Substitutions in a nanobody designed against a Streptomyces aminoglycoside phosphotransferase family protein

The target is a Streptomyces protein assigned to the aminoglycoside phosphotransferase family, or possibly one domain of it. The site combines helical surfaces, a short loop and a strand residue, and the binder is a nanobody (VHH) of 118 residues.

Target sequence: MTVRGEGDGGGGGVFEAATGDGPPLPPADAEQRSREVRTALDGLLQIRRLTLGRGGDPKAVPADWERRQPVRAVALALESGGITPSSVDAAGARASTGYRVRAGERPGTAVVEWLGPPGSGAAREEAETLGACVPVLARLGWDALLYKGPRGRRFLEVEPTEPTGPA

Starting nanobody sequence: QVQLVESGGGLVQPGGSLRLSCAASGFTIRISFMTWVRQAPGKGPEWIAVIKINGGVERTDSTKGRFTISRDNAKNTLYLQMTSLKPEDTALYYCAKLTGFPFTIEYRGPGTQVTVSS

Folding the sequences together gives this model.
Amino acid sequence: MTVRGEGDGGGGGVFEAATGDGPPLPPADAEQRSREVRTALDGLLQIRRLTLGRGGDPKAVPADWERRQPVRAVALALESGGITPSSVDAAGARASTGYRVRAGERPGTAVVEWLGPPGSGAAREEAETLGACVPVLARLGWDALLYKGPRGRRFLEVEPTEPTGPA
Amino acid sequence: QVQLVESGGGLVQPGGSLRLSCAASGFTIRISFMTWVRQAPGKGPEWIAVIKINGGVERTDSTKGRFTISRDNAKNTLYLQMTSLKPEDTALYYCAKLTGFPFTIEYRGPGTQVTVSS
């Protein structure tokens, strides 16, 4: 899905989700990134409206394309909700503290981690910050459960909310 | 023990400026969603602005850009800079920690009174 910028200042770039493994965002680009993320979220919600029909809540469940690309969809949900992505430098070393999204073991699922450079204190923050991710994801139809891995680091297992049946 | 303590309110003339502070303890504001809310006499609570974990800001249109939310992560303190104050800005102002954007208030402070009058 190619998303173009809205309005007079538009560049024709393809939106790239911030999965946490990309380069650091320069502070000077923060406002432009915020606008790009807002435009991408609006596009995601518009696609959901078209697939839900009249009267459906576009925030209740992910669309089919999101289930096929859960890493991109979950990363967009987190960034649009104000959660900071992690980053890596040119050598591949962790450069900033924030979320990182990777594919889960089952199709349509994703894993969210809280990663930072050595000595950053990311492990001490992860319970609070992954906890803050849960309602952000839930608002856009992603169910998240907190787990502790064998090395003692916490992560979220994220799956799409299933539509509720008739009462 | 979570605590939020607002300060900086008071009586100010129309057109004046005021900076409210909210000192937080028991949690880290850098990794929290934080907001300012006001409640005027005879009205329900009105959301003013939120600062998100990534530092992004959303603001209510009703203040027409006259109010700016910010934070000092080193001091664990939230601010509201208010300019061009009008009598309709008279209200109790309080800060709150949210569970996530958009909103459930998890903790709030007792508030600080702002009165805009000649």

Numbering is sequential along each chain and follows no antibody scheme. On the target, the site comprises helical Glu79 to Gly81, the loop Gly82 to Thr84, strand residue Trp114, and a helical face bearing Glu125, Glu128, Thr129, Ala132, Pro135, Val136 and Arg139. All structures and binding changes described here are computed from modelled interfaces, and none is measured. Each variant is made from, and compared with, the best design so far, called the current lead.

(1) The edit F101S replaces a CDR3 phenylalanine that only grazes target Arg139. The variant is a better predicted binder and becomes the current lead. Ser101 forms a hydrogen bond with Arg139, which suggests that a small polar group suits this charged neighbour better than a poorly engaged aromatic ring.

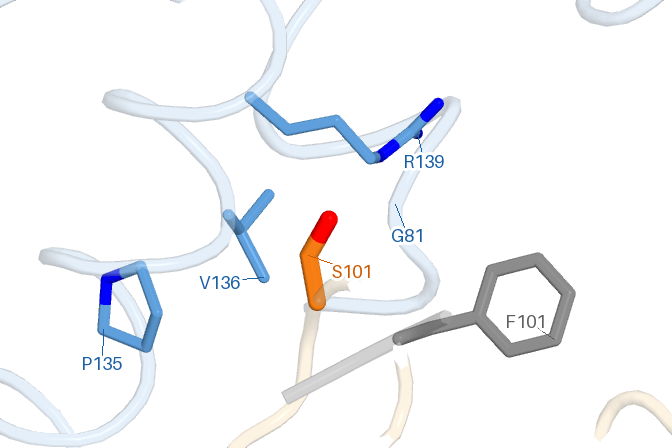
F101S near target Pro135, Val136 and Arg139, with the old side chain in gray, the new one in orange and target residues in blue. Throughout, dashed lines are the polar contacts of just the one model drawn; the text goes by what most predictions agree on, which may be fewer bonds.

(2) In CDR2, K52M changes a lysine that rests against target Gly82. The result is a predicted loss, and Lys52 stays. Methionine lies against the same glycine, so the contacts do not explain the difference. The edit preserves a long, flexible side chain but removes its positive charge.

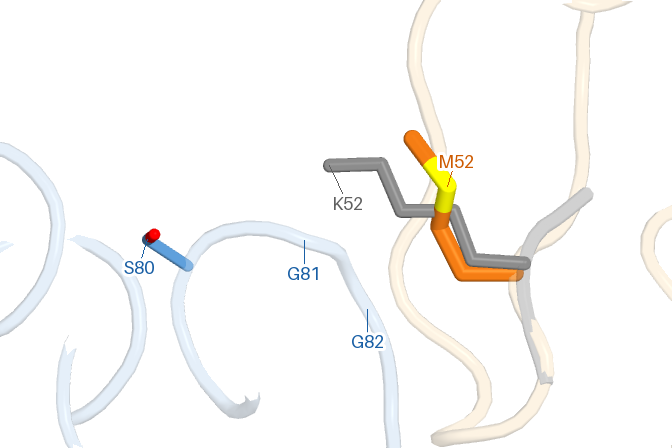
K52M beside target Ser80, Gly81 and Gly82.

(3) F33S alters the CDR1 phenylalanine that packs against target Gly82, Ile83 and Val136. This variant is a much poorer predicted binder and is set aside. It cannot be placed reliably on the target, so its contacts are unknown. Serine is probably too small and polar to cover the nonpolar patch between the target's loop and helix.

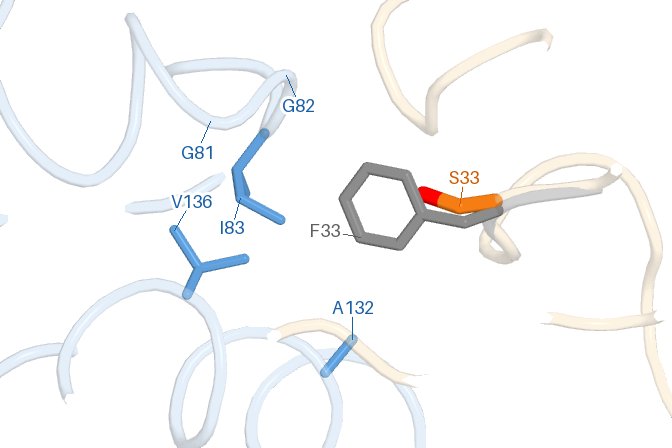
F33S laid onto the current lead's pose, near target Gly82, Ile83 and Val136.

(4) T104E places glutamate at a CDR3 position where threonine has no consistent contact with the target. A predicted gain follows, and Glu104 joins Ser101 in the current lead. Glu104 has no consistent partner either, but binder Pro102 regains the packing against target Arg139 that it has in the starting design. The benefit may be indirect, arising from the way CDR3 sits.

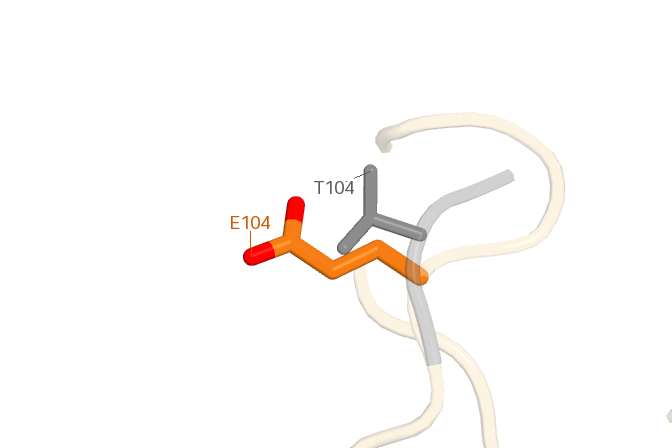
T104E, with no target residue close enough to be drawn.

(5) K52M is made in the design carrying Glu104, where binder Lys52 still lies against target Gly82. The variant is a poorer predicted binder and is not kept. Met52 retains the glycine contact, while binder Pro102 loses its packing against target Arg139. An edit in CDR2 may therefore disturb CDR3, although that link is uncertain.

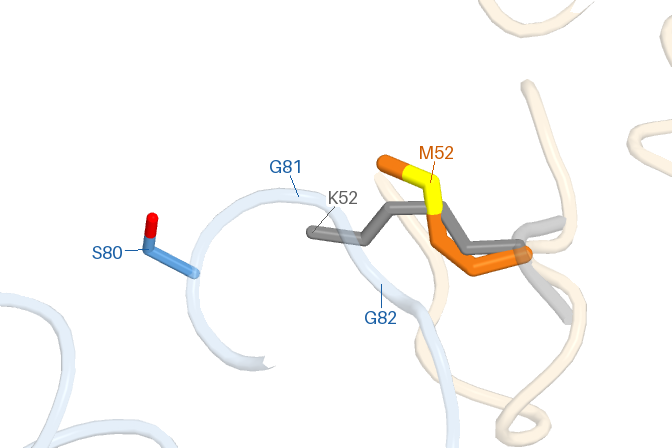
K52M with target Ser80, Gly81 and Gly82.

(6) At the base of CDR3, K97N replaces the lysine that forms a salt bridge with target Glu128. The predicted loss is large, and Lys97 is retained. Asn97 makes no lasting contact with the target. Being shorter and neutral, asparagine probably lacks both the reach and the charge to pair with the glutamate.

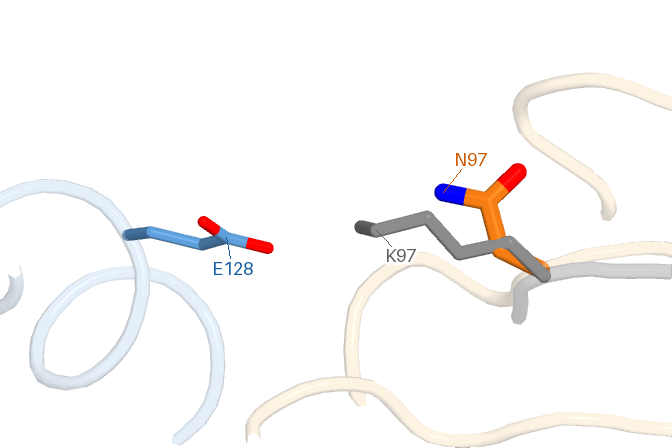
K97N and target Glu128.

(7) F103H exchanges a CDR3 phenylalanine that has no stable target contact. This gives a better predicted binder, and His103 is carried forward. Histidine also lacks a stable partner, leaving the gain unexplained by contacts. A smaller, more polar ring could suit the loop's shape or its exposure to solvent.

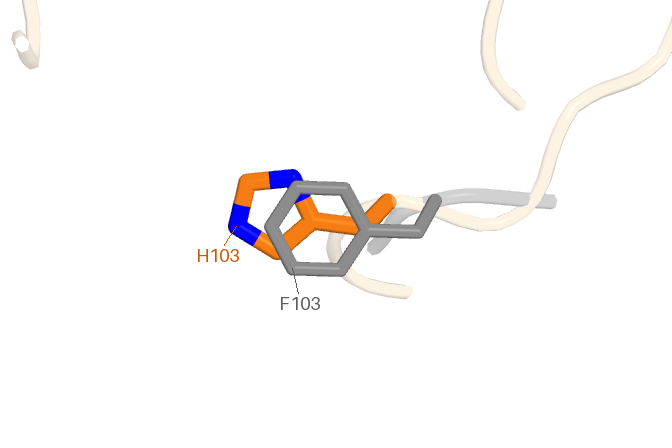
F103H, with no target residue within drawing distance.

(8) L98E/S101N changes two CDR3 residues: Leu98, which has no regular target contact, and Ser101, which in the current lead only brushes target Pro135 and Arg139. Together they yield a predicted gain, and both enter the current lead. Glu98 finds no regular partner, Asn101 brushes the same target residues, and binder Phe33 loses its contact with target Gly82. These contacts do not account for the gain, and neither edit can be credited alone.

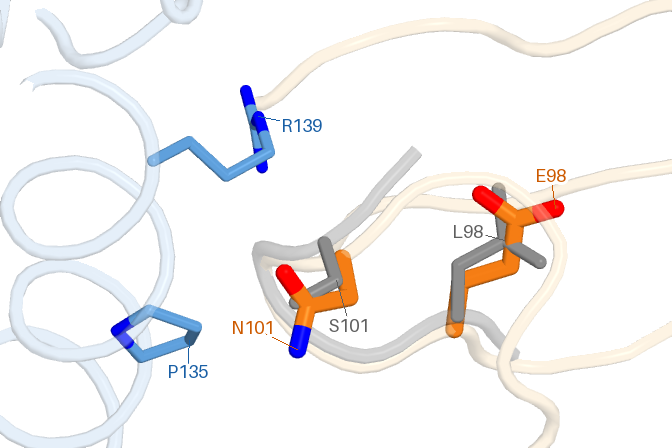
L98E/S101N with target Pro135 and Arg139.

(9) N54S shortens a CDR2 asparagine that packs against target Gly82 and Thr84 and shares a backbone-to-backbone hydrogen bond with Gly82. The variant is a much poorer predicted binder, so Asn54 remains. No dependable pose emerges. Serine has the same backbone groups available, which suggests that the asparagine side chain matters, either through packing or by shaping the turn that presents them.

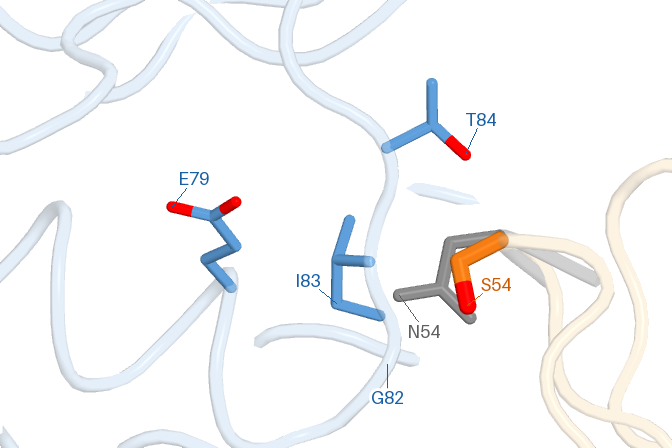
N54S superimposed on the current lead's pose, near target Gly82, Ile83 and Thr84.

(10) K97N is made alongside the accumulated CDR3 edits, with binder Lys97 still paired with target Glu128. It brings a large predicted loss and is discarded. This time the nanobody's placement is itself uncertain. Agreement with variant 6 supports the inference that this salt bridge is an anchor for which the other edits do not compensate.

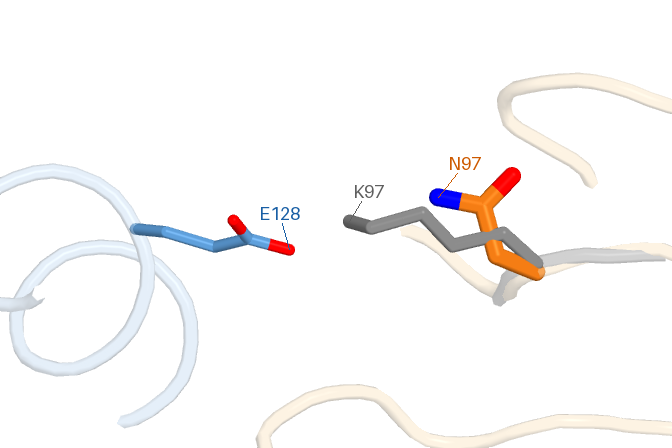
K97N laid onto the current lead's pose, beside target Glu128.

(11) F33Y/E104T adds a hydroxyl to binder Phe33, now packed against target Ile83, and restores threonine in place of binder Glu104, which has no consistent target contact. The pair makes a much poorer predicted binder, and neither edit is kept. The complex is too uncertain for contacts to be assigned. Burying a hydroxyl on a nonpolar patch may be costly, but E104T also reverses an earlier predicted gain, and the two effects cannot be separated.

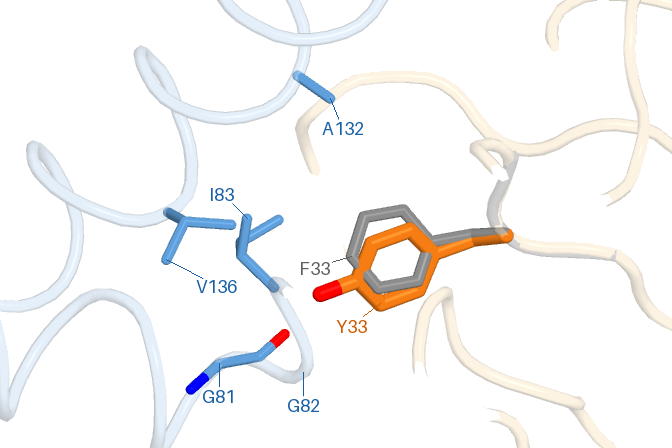
F33Y overlaid on the current lead's pose, near target Gly82, Ile83 and Val136.

(12) R30K/F33L makes two conservative edits in CDR1, where Arg30 forms a salt bridge with target Glu125 and Phe33 meets target Ile83. A large predicted loss results, leaving the current lead in place. The variant has no reliable bound arrangement. Lysine keeps the charge but lacks arginine's broad hydrogen-bonding group, while leucine stays nonpolar but lacks the flat ring. Either difference, or both, could be responsible.

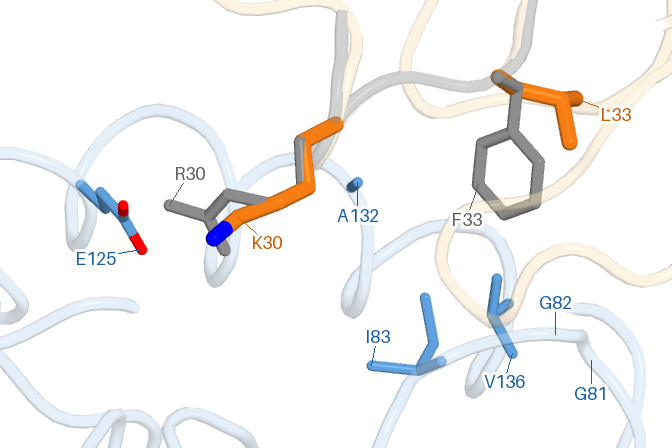
R30K/F33L laid onto the current lead's pose, with target Ile83, Glu125 and Val136.

(13) K52M is made in the current lead, whose Lys52 continues to touch target Gly82. Predicted binding is essentially unchanged, and the lysine stays. Met52 keeps that contact, and binder Phe33 gains packing against target Val136. This may offset a cost of the edit; set beside variants 2 and 5, it suggests that the preference for lysine depends on the surrounding sequence.

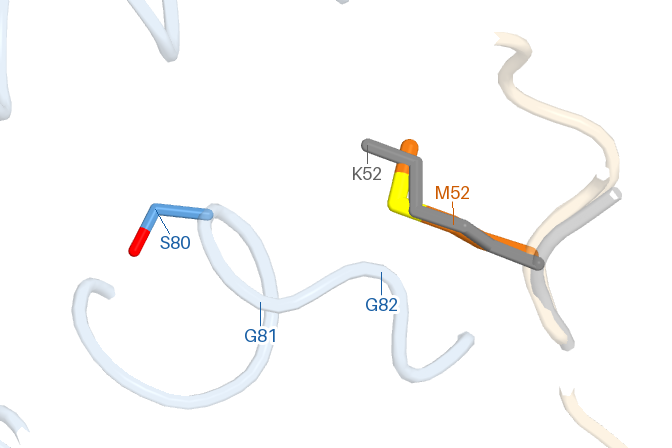
K52M next to target Ser80, Gly81 and Gly82.

(14) K52M/N101D combines the same edit beside target Gly82 with a change to binder Asn101, which lightly touches target Pro135 and Arg139. The variant is a much poorer predicted binder and is dropped. Met52 still meets Gly82, Asp101 packs against Arg139, and binder Phe33 gains contact with target Gly81. Because K52M alone is neutral in this background, N101D is implicated, by itself or in combination. An acid beside arginine looks attractive, but no salt bridge appears, so the aspartate may give up contact with water for little return.

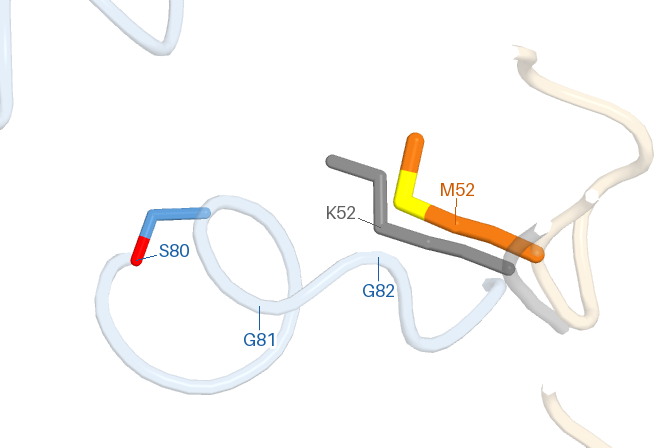
The K52M edit of this pair, with target Ser80, Gly81 and Gly82.

(15) G100S/N101W enlarges adjacent CDR3 residues. Gly100 hydrogen-bonds through its backbone to target Arg139, and Asn101 skims target Pro135 and Arg139. The outcome is a large predicted loss, and both edits are left behind. No pose can be trusted for this variant. Serine might restrict a backbone shape that glycine permits, and tryptophan might crowd the target helix, but neither effect is isolated.

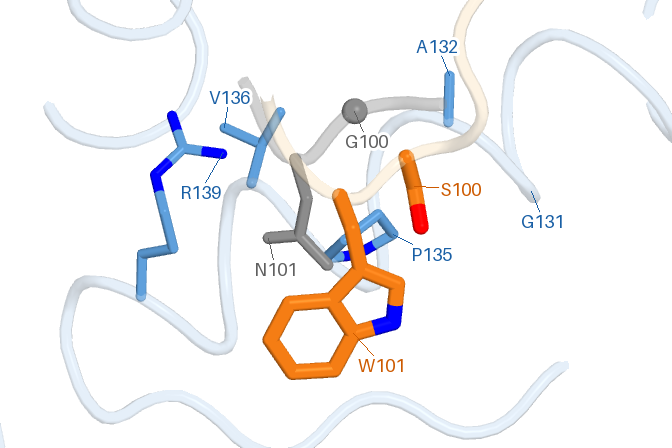
G100S/N101W superimposed on the current lead's pose, near target Ala132, Pro135 and Arg139.

(16) N101F/E106Q restores the starting phenylalanine in place of binder Asn101, which grazes target Pro135 and Arg139, and neutralizes binder Glu106, which has no lasting target contact. This is a much poorer predicted binder, and the current lead stands. Its position on the target is unresolved. The result agrees with variant 1 in suggesting that position 101 is ill suited to an aromatic ring, although E106Q may contribute.

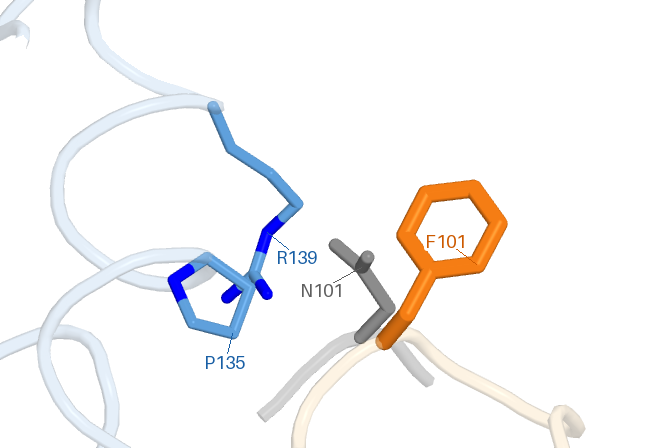
N101F overlaid on the current lead's pose, beside target Pro135 and Arg139.

(17) N54P puts proline where binder Asn54 contacts target Thr84 and pairs its backbone with that of target Gly82. The predicted loss is large, and the edit is not adopted. No convincing complex is obtained. Proline constrains the backbone, has no amide hydrogen and removes the asparagine side chain. Together with N54S, this suggests that the fit against the target loop depends on a geometry that asparagine supports.

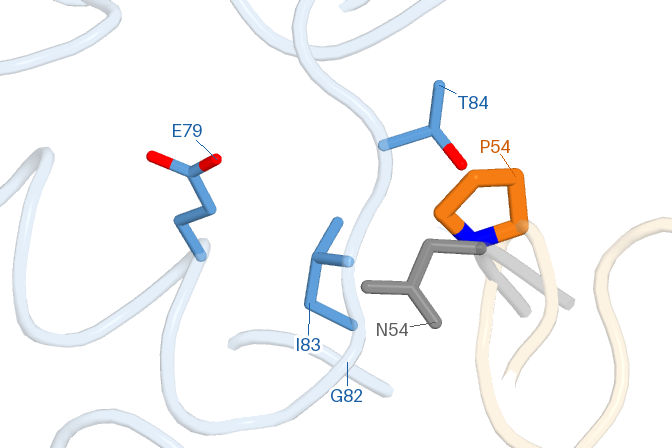
N54P laid onto the current lead's pose, near target Gly82, Ile83 and Thr84.

(18) G100Y introduces an aromatic side chain at binder Gly100, whose backbone bonds to target Arg139. The variant is a much poorer predicted binder, and glycine is retained. Tyr100 hydrogen-bonds to target Glu128 and packs against Glu128 and Ala132, but the Arg139 bond is gone. Binder Phe33 and Asn54 also gain packing against target Gly82 and Ile83, respectively. Added contacts need not help: tyrosine may reshape CDR3 or compete with binder Lys97 for Glu128.

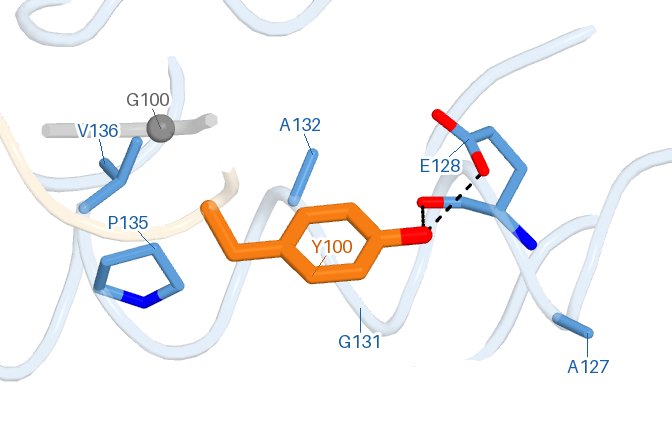
G100Y among target Glu128, Gly131, Ala132 and Pro135.

The best design overall is variant 8, which carries L98E/F101N/F103H/T104E relative to the start. It is a much better predicted binder than the starting nanobody, and its interface is modelled with confidence.

Final nanobody sequence: QVQLVESGGGLVQPGGSLRLSCAASGFTIRISFMTWVRQAPGKGPEWIAVIKINGGVERTDSTKGRFTISRDNAKNTLYLQMTSLKPEDTALYYCAKETGNPHEIEYRGPGTQVTVSS

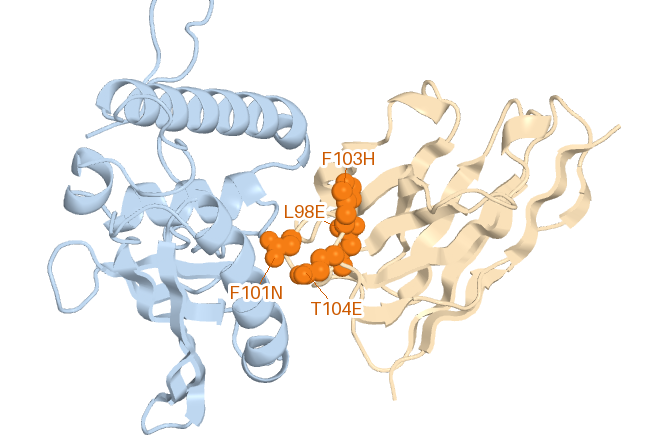
The whole final complex, with the target in pale blue, the binder in pale orange and side chains that differ from the start as orange spheres.

Against this target, the predictions favor positive side chains facing the acidic part of the helix: binder Arg30 at target Glu125 and, with more direct evidence, binder Lys97 at target Glu128. Binder Ile31 packs against both glutamates and target Thr129, and binder Ser32 hydrogen-bonds to Glu128, though neither position is varied. At the target loop, the predictions favor binder Phe33 against Ile83, the backbones of binder Ile53 and Asn54 bonded to Gly82, and asparagine itself beside Thr84. Lysine at binder position 52 matches or outperforms methionine.

In CDR3, the favored design meets target Arg139 with the Gly100 backbone and Pro102, and has a small, neutral, polar residue at position 101. It also carries His103 and Glu104, which help without steady target contact, and Glu98, whose separate effect is unknown. The predictions argue against removing the Lys97 charge, giving up the ring at position 33, replacing Asn54, or adding bulk at position 100. Aromatic or acidic residues at position 101 also appear best avoided, although much of that evidence comes from paired edits.